# Substitutions in a minibinder against a Bacillales PfkB family carbohydrate kinase

Target kinase: MIYTCTLNTAIDMFVQMENFVTDKVNRSLYDELQPNGKGVNISIILNRLKTSSTAIGFIGGFTGKFVNDELLKLGIKTDFIEVSGDTRINVFLNSNQGEYKIVNRGPTISQNEKEELLKKINNLTNKDTLFVSGSLPMGFDSEILQYLAEPSLINKSTLVFYTSNPVLI

Starting binder, 70 residues: SKEKREKLLREAFKKVAEATKKDGPPKSIFDEENIPFPVILIDDGVVYPIKLTKRSFELFLKLFVKILRQ

Predicted complex (target, then binder):
């Protein structure tokens, strides 16, 4: 079984402008929302390769519901942990003046929510593959990456870290 | 077999490493497709560290899925 864990899920909002001018009301030519996060993208790629997977990680609020619903529409199984804050929206604006990228923080993850994730991961077996990907959300430190890796050492599940600063023992 | 799986994984990493070199350096801080990042695979206790771009990670997934199906 393949599981894709996105530590910090997101919606990407793409905004197409002609001109982007300070101190005025600007009107876009086009905007689009897409579910995103490194692990969410892994799930979508696996689906294109006709390979079944279950997306896990953290979602919150109406924005988190959007991410979950879009994956379900594609036929991708989900098992997200719900958190009290809202899943972040990142903004990618393209204009004649240039490209602007706003990467937001996302919700803070509580200790109980971290433990719920670790419980899911500790149940994986040597027949499972886990992708752990994305930036660390608020409330995490890099030490969590060691805890996420321990089941691969004990249960010999296959693990792929796709994060900016993985730390392994 | 474990030896066959490990050999296939190392061959896949060689192909992906070659593809990552062809991506070249990032042109700017906004060129996320070509910014390399660390990926760590742990499979049956064996650790495979590698740096991949977003594009070469997609190649890795394609090769990795084929190996999982064996």
């Amino acid at each position: 079984m393949i599981y894709t864990c996105t530590l910090n899920t997101a919606i990407d909002m793409f905004v197409q402008m002609e001109n982007f001018v300070t101190d005025k009301v600007n009107r876009s030519l086009y905007d689009e929302l897409q579910p995103n996060g490194k692990g969410v993208n892994i799930s979508i790629i696996l689906n294109r390769l006709k390979t079944s997977s279950t997306a896990i990680g953290f979602i919150g609020g109406f924005t988190g519901k959007f991410v979950n619903d879009e994956l379900l529409k594609l036929g991708i199984k989900t098992d997200f942990i719900e958190v009290s804050g809202d899943t972040r929206i990142n903004v990618f604006l393209n204009s004649n003046q240039g490209e602007y990228k706003i990467v937001n923080r996302g919700p803070t993850i509580s200790q109980n929510e971290k433990e719920e994730l670790l419980k899911k991961i500790n149940n994986l077996t040597n027949k499972d593959t886990l992708f752990v990907s994305g930036s660390l959300p608020m409330g995490f430190d890099s030490e969590i990456l060691q805890y996420l890796a321990e089941p691969s050492l004990i249960n010999k599940s296959t693990l792929v870290f796709y994060t900016s600063n993985p730390v392994l023992i | 077999s474990k030896e066959k799986r490990e050999k296939l994984l190392r061959e896949a990493f060689k192909k992906v490493a070659e593809a990552t070199k062809k991506d070249g350096p990032p042109k700017s801080i906004f060129d996320e497709e070509n910014i390399p990042f660390p990926v760590i695979l742990i499979d049956d206790g064996v650790v495979y560290p590698i740096k991949l771009t977003k594009r070469s990670f997609e190649l890795f997934l394609k090769l990795f899925v084929k190996i999982l199906r064996q």

The site combined a target strand, Thr158 to Thr163, with a largely hydrophobic face including Ile42, Ile45 and Phe131. The binder's first strand paired with that strand, while its second helix covered the face. All structures and binding changes were computed, and none was checked by measurement.

## Trial 1: p.Phe57Leu + p.Glu58Gln + p.Phe64Met

Following these substitutions, the binder was predicted to bind far less tightly than the starting design, which remained the working design. All three lay in the second helix, where Phe57 had packed against target Ile42, Phe131 and Tyr162, Glu58 against Ile45, and Phe64 against Thr129, Phe131 and Thr158. The variant could not be placed reliably. Losing both aromatic rings was a plausible cause, though untested separately here.

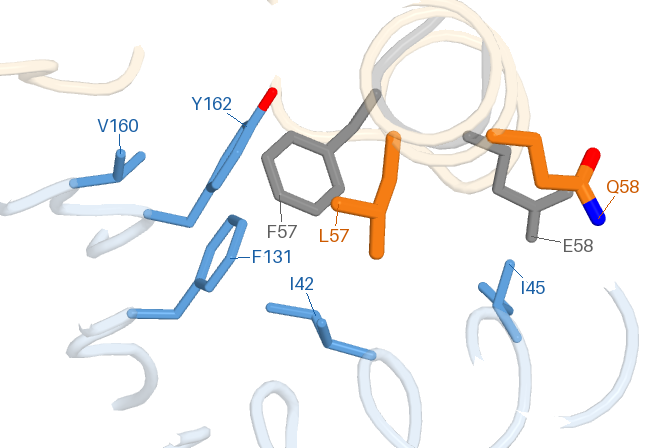
Sites of p.Phe57Leu + p.Glu58Gln near target Ile45, Phe131 and Tyr162, with old side chains gray, new ones orange and target residues blue. These views use one predicted model apiece and draw its polar contacts as dashes; only those that persist from model to model count as bonds in the text.

## Trial 2: p.Glu32Ala + p.Arg69Gln

The modelled interface was about as stable as before, and the pair was dropped. Binder loop residue 32 lost its salt bridge to target Lys101. Helix residue 69 gave up hydrogen bonds to target Leu49 and Thr51, only grazing the latter. New contacts from binder Ile29 to target Glu99 and Tyr100 may have compensated.

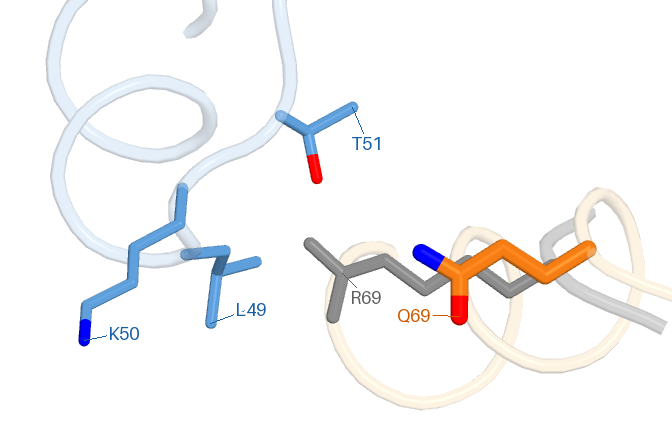
The p.Arg69Gln site beside target Leu49, Lys50 and Thr51.

## Trial 3: p.Leu41Gln + p.Phe57Tyr

Predicted binding worsened, so neither was kept. Strand position 41 made only glancing contact either way, but Tyr57 rested on target Ile45 instead of the phenylalanine's partners. The binder shifted, losing interactions that included the backbone hydrogen bond from its Ile40 to target Phe161. The added hydroxyl may have suited this greasy surface poorly.

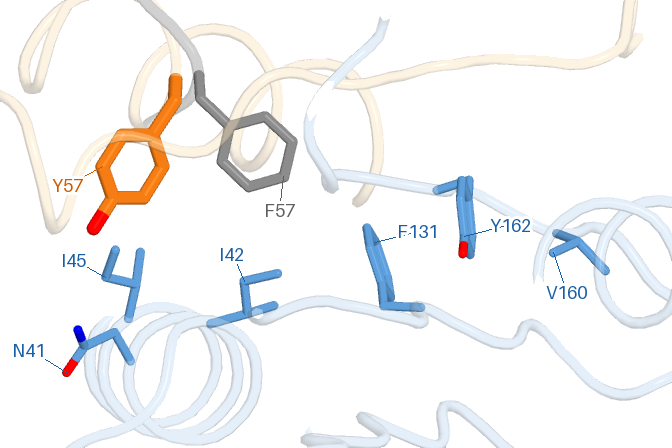
The p.Phe57Tyr site with target Ile42, Ile45, Phe131 and Tyr162.

## Trial 4: p.Phe13Met + p.Pro38Glu + p.Ile50Ala

This variant was expected to bind more tightly and became the working design. Positions 13, in the first helix, and 50, in the second strand, had no lasting target contact before or after. Strand residue Pro38 had merely brushed the target, whereas Glu38 formed a backbone hydrogen bond with target Thr163. Proline lacks an amide hydrogen, so replacing it plausibly extended the strand pairing, although no substitution was isolated. Binder Phe60 also gained contact with target Val160.

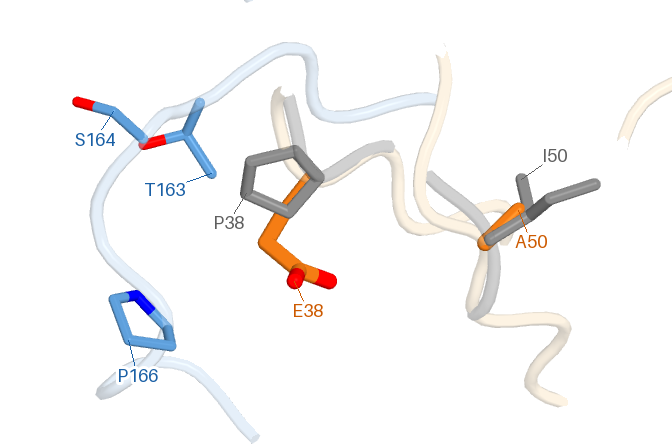
Sites of p.Pro38Glu + p.Ile50Ala, shown with target Thr163, Ser164 and Pro166.

## Trial 5: p.Phe37Leu + p.Asp44Tyr

The computed interface was about as stable as the working design's, which stayed in place. On the first strand, Leu37 kept the contact with target Tyr162 and added Ser164. Loop residue Asp44 had only skimmed target Lys156, while Tyr44 packed there and hydrogen-bonded to the backbones of target Asn126 and Ser157. The contacts did not explain why these additions brought no gain.

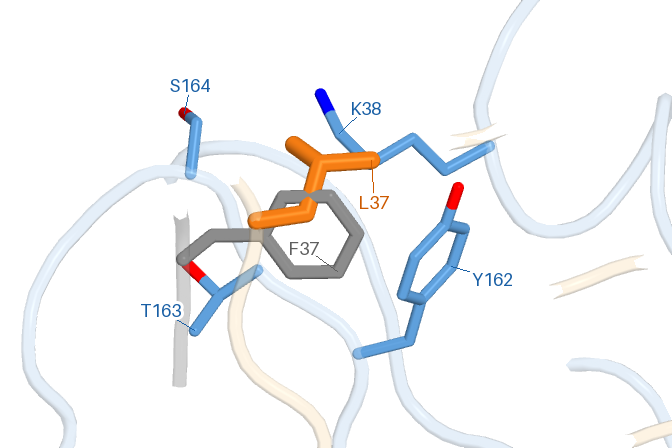
The p.Phe37Leu site near target Lys38, Tyr162 and Ser164.

## Trial 6: p.Phe64Ser

Predicted binding worsened, and Phe64 was retained. Its ring had covered target Thr129, Phe131 and Thr158, but serine made no consistent contact. Further along the helix, binder Leu68 moved from target Ile2 to Thr158, and binder Arg69 lost its bond to target Thr51. A small polar side chain probably left this patch underfilled.

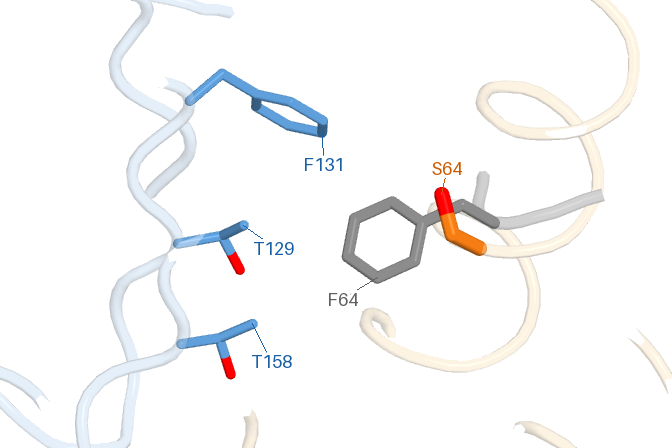
The p.Phe64Ser site against target Thr129, Phe131 and Thr158.

## Trial 7: p.Phe57Tyr + p.Val65Ala

The binder was predicted to bind far less tightly, and both were discarded. Tyr57 kept the phenylalanine's contacts with target Ile42 and Tyr162, while trimming helix residue Val65 nearly removed its packing on target Thr51. That lost packing and the cost of burying a hydroxyl could both have contributed.

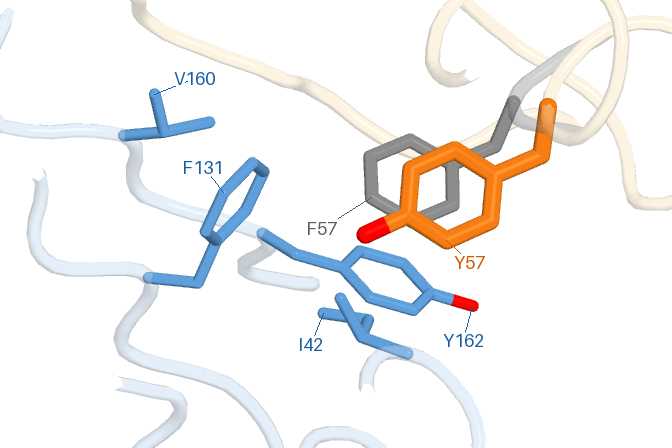
The p.Phe57Tyr site among target Ile42, Phe131, Val160 and Tyr162.

## Trial 8: p.Leu9Phe + p.Glu58Asn

Modelled stability of the interface was essentially unchanged, and the pair was not adopted. Position 9, in the first helix, had no regular target contact with either residue. The shorter Asn58 only brushed target Ile45, where glutamate had packed, suggesting that this contact mattered little.

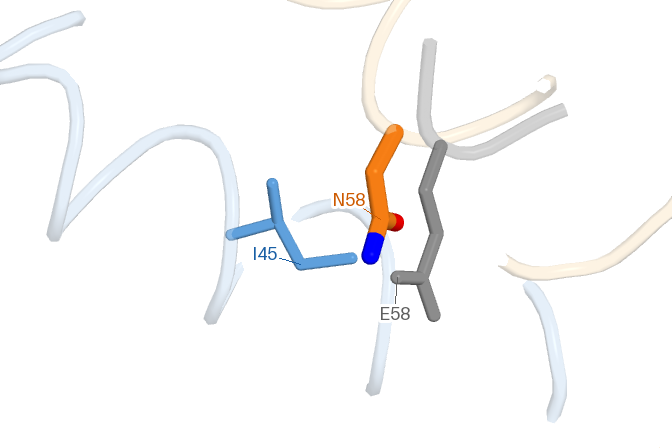
The p.Glu58Asn site beside target Ile45.

## Trial 9: p.Glu38Gln + p.Phe64Thr

Computed binding worsened sharply, so the working design stood. Gln38 preserved the backbone bond to target Thr163, but Thr64 lost the ring's packing. Binder Val65 and Arg69 also lost interactions with target Thr51, and a new salt bridge from binder Glu58 to target Arg48 evidently could not compensate. The resemblance to p.Phe64Ser pointed toward position 64.

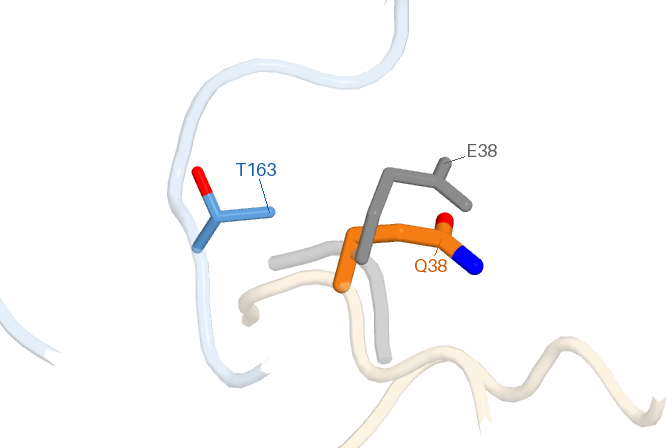
The p.Glu38Gln site beside target Thr163.

## Trial 10: p.Phe37Ala + p.Val39Ala + p.Ile40Ser

This variant was expected to bind about as tightly as the working design and was set aside. Ala37 still met target Tyr162, and Ala39 packed there too, where valine had only grazed. Ser40 lost isoleucine's packing on target Phe161, Leu168 and Ile169 but kept the backbone bond to Phe161. This stretch of strand seemed to depend more on its backbone than on side-chain bulk.

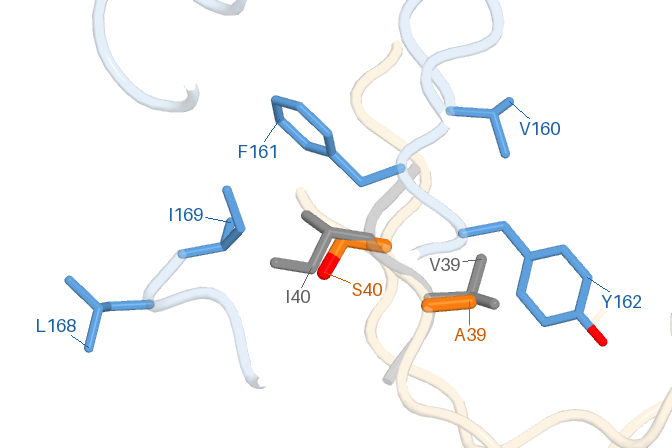
Sites of p.Val39Ala + p.Ile40Ser with target Phe161, Tyr162, Leu168 and Ile169.

## Trial 11: p.Gly24Pro

The predicted interface was about as stable as before, and glycine stayed. Neither residue at this loop position made lasting target contact, and any stiffening from proline brought no apparent benefit.

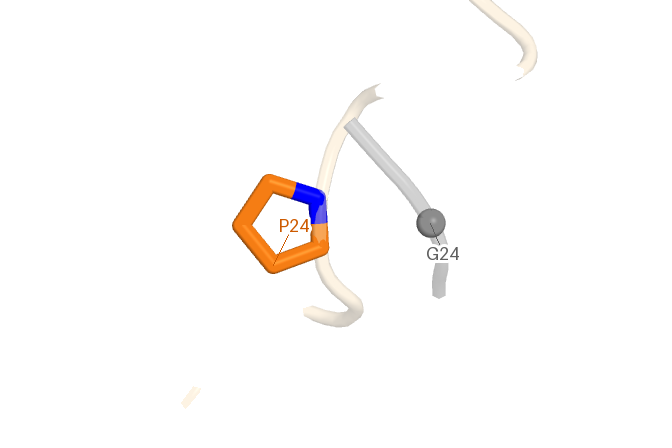
The p.Gly24Pro site, with the old binder overlaid on the new pose and no target residue close enough to draw.

## Trial 12: p.Glu38Asn + p.Phe57Tyr

Modelled binding worsened, and the pair was rejected. Asn38 lost the backbone bond to target Thr163, while Tyr57 kept its packing on target Ile42 and Tyr162 and added Phe131. Every variant containing Tyr57 had now fared worse, which suggested an unwelcome hydroxyl, although tyrosine was never tried alone.

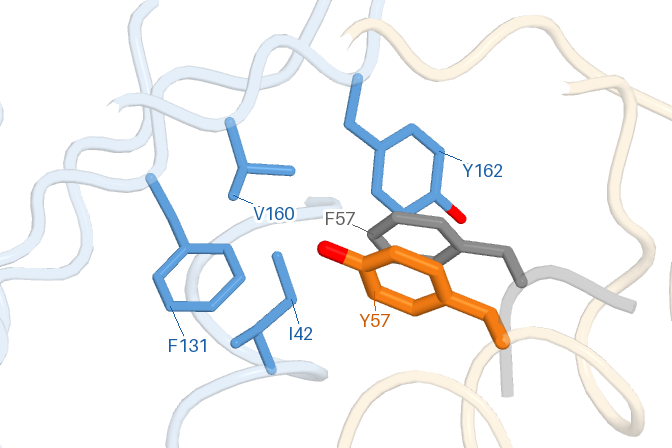
The p.Phe57Tyr site facing target Ile42, Phe131 and Tyr162.

## Trial 13: p.Glu38Asp + p.Ile40Glu + p.Leu61Met

The binder was predicted to bind about as tightly, leaving the working design unchanged. Asp38 also lost the bond to target Thr163, suggesting that it was not indispensable. Glu40 kept its backbone bond to target Phe161 but packed only on Leu168. In the helix, Met61 retained target Ile45 and Phe131 and traded Ile42 for Leu46, plausibly a fair hydrophobic exchange.

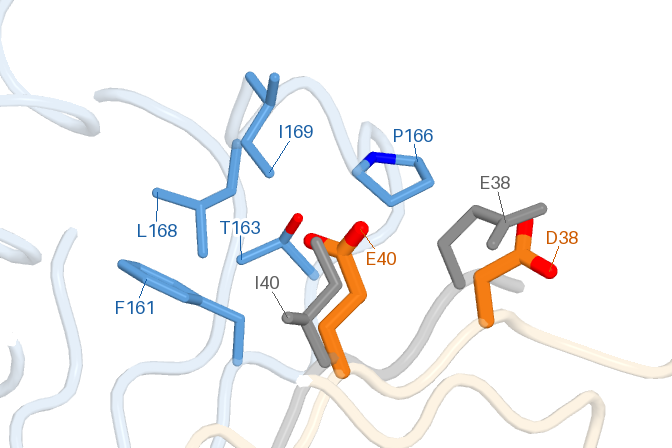
Sites of p.Glu38Asp + p.Ile40Glu with target Phe161, Thr163, Leu168 and Ile169.

## Trial 14: p.Phe60Ala

The computed interface was far less stable, so Phe60 stayed. Alanine lost the packing on target Val160, and binder Phe64, one helical turn away, lost its hold on target Thr129, Phe131 and Thr158. Phe60 therefore probably both covered the target strand and supported the neighbouring ring.

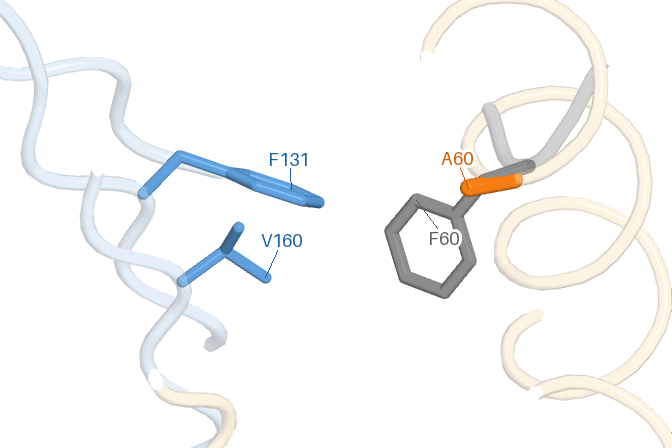
The p.Phe60Ala site near target Phe131 and Val160.

## Trial 15: p.Phe37Met

Predicted binding improved, and this became the working design. Phenylalanine had packed only on target Tyr162, whereas methionine also reached target Lys38, Thr163 and Ser164. Its long, flexible chain plausibly followed this surface better than the rigid ring, or the shorter leucine and alanine tried in combinations.

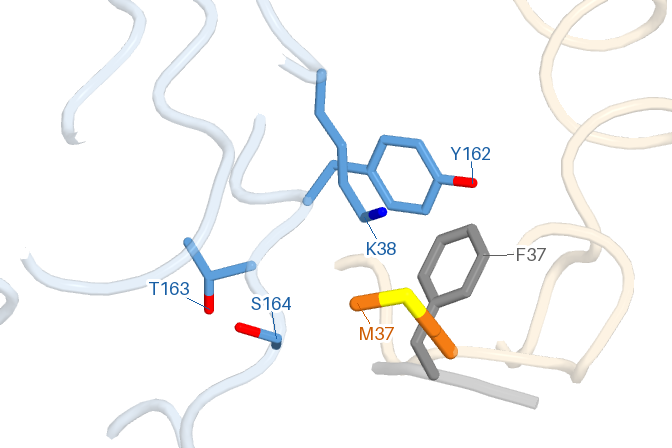
The p.Phe37Met site among target Lys38, Tyr162, Thr163 and Ser164.

## Trial 16: p.Leu52Ala + p.Glu58Asn

This variant was expected to bind more tightly, and both substitutions were kept. In the second strand, Ala52 lightly touched target Tyr162, where leucine had made no stable contact. Asn58 again loosened the packing on target Ile45. Binder Lys54 gained a backbone hydrogen bond to target Tyr162, and binder Glu38 regained its bond to target Thr163, though binder Val39 and Ile40 lost some packing. Since Asn58 had brought no gain alongside p.Leu9Phe, the smaller residue 52 may have let the binder settle closer, but it was not tested alone.

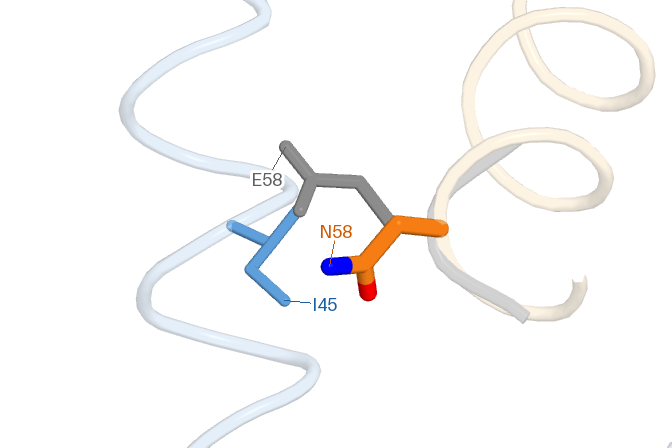
The p.Glu58Asn site next to target Ile45.

## The final design

The best design carried p.Phe13Met + p.Phe37Met + p.Pro38Glu + p.Ile50Ala + p.Leu52Ala + p.Glu58Asn. It was predicted to bind far better than the start, with a confidently modelled interface.

Final sequence: SKEKREKLLREAMKKVAEATKKDGPPKSIFDEENIPMEVILIDDGVVYPAKATKRSFNLFLKLFVKILRQ

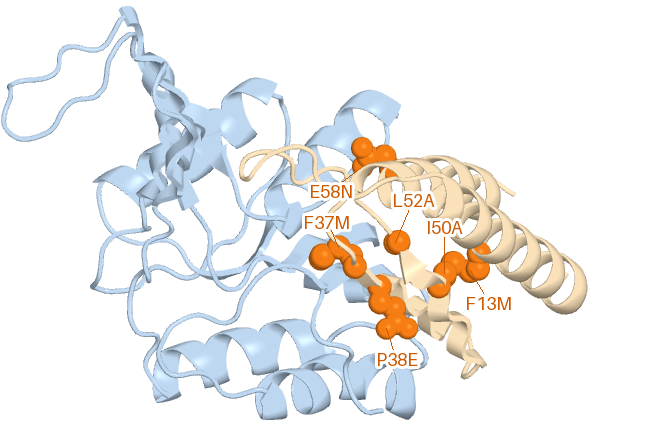
The final complex, with the target pale blue, the binder pale orange and side chains differing from the start as orange spheres.

## What this target wanted from a binder

The predictions favored a hydrophobic helix face with phenylalanines at binder positions 57, 60 and 64, covering target Ile42, Phe131, Val160 and Tyr162. The evidence was most direct for 60 and 64, where small replacements alone weakened predicted binding. Tyrosine at 57 and alanine at 65 appeared only in poorer variants, while leucine or methionine both seemed acceptable at 61.

They also favored a strand pairing binder residues 38, 40 and 42 with target Thr163, Phe161 and Leu159. Methionine was preferred at 37, and position 40 tolerated polar side chains. Glutamate in place of proline at 38 and alanine at 52 accompanied gains, though only in combinations. Extra polar contacts at the edges did little for predicted binding, and the main thing to avoid was giving up the helix's aromatic packing.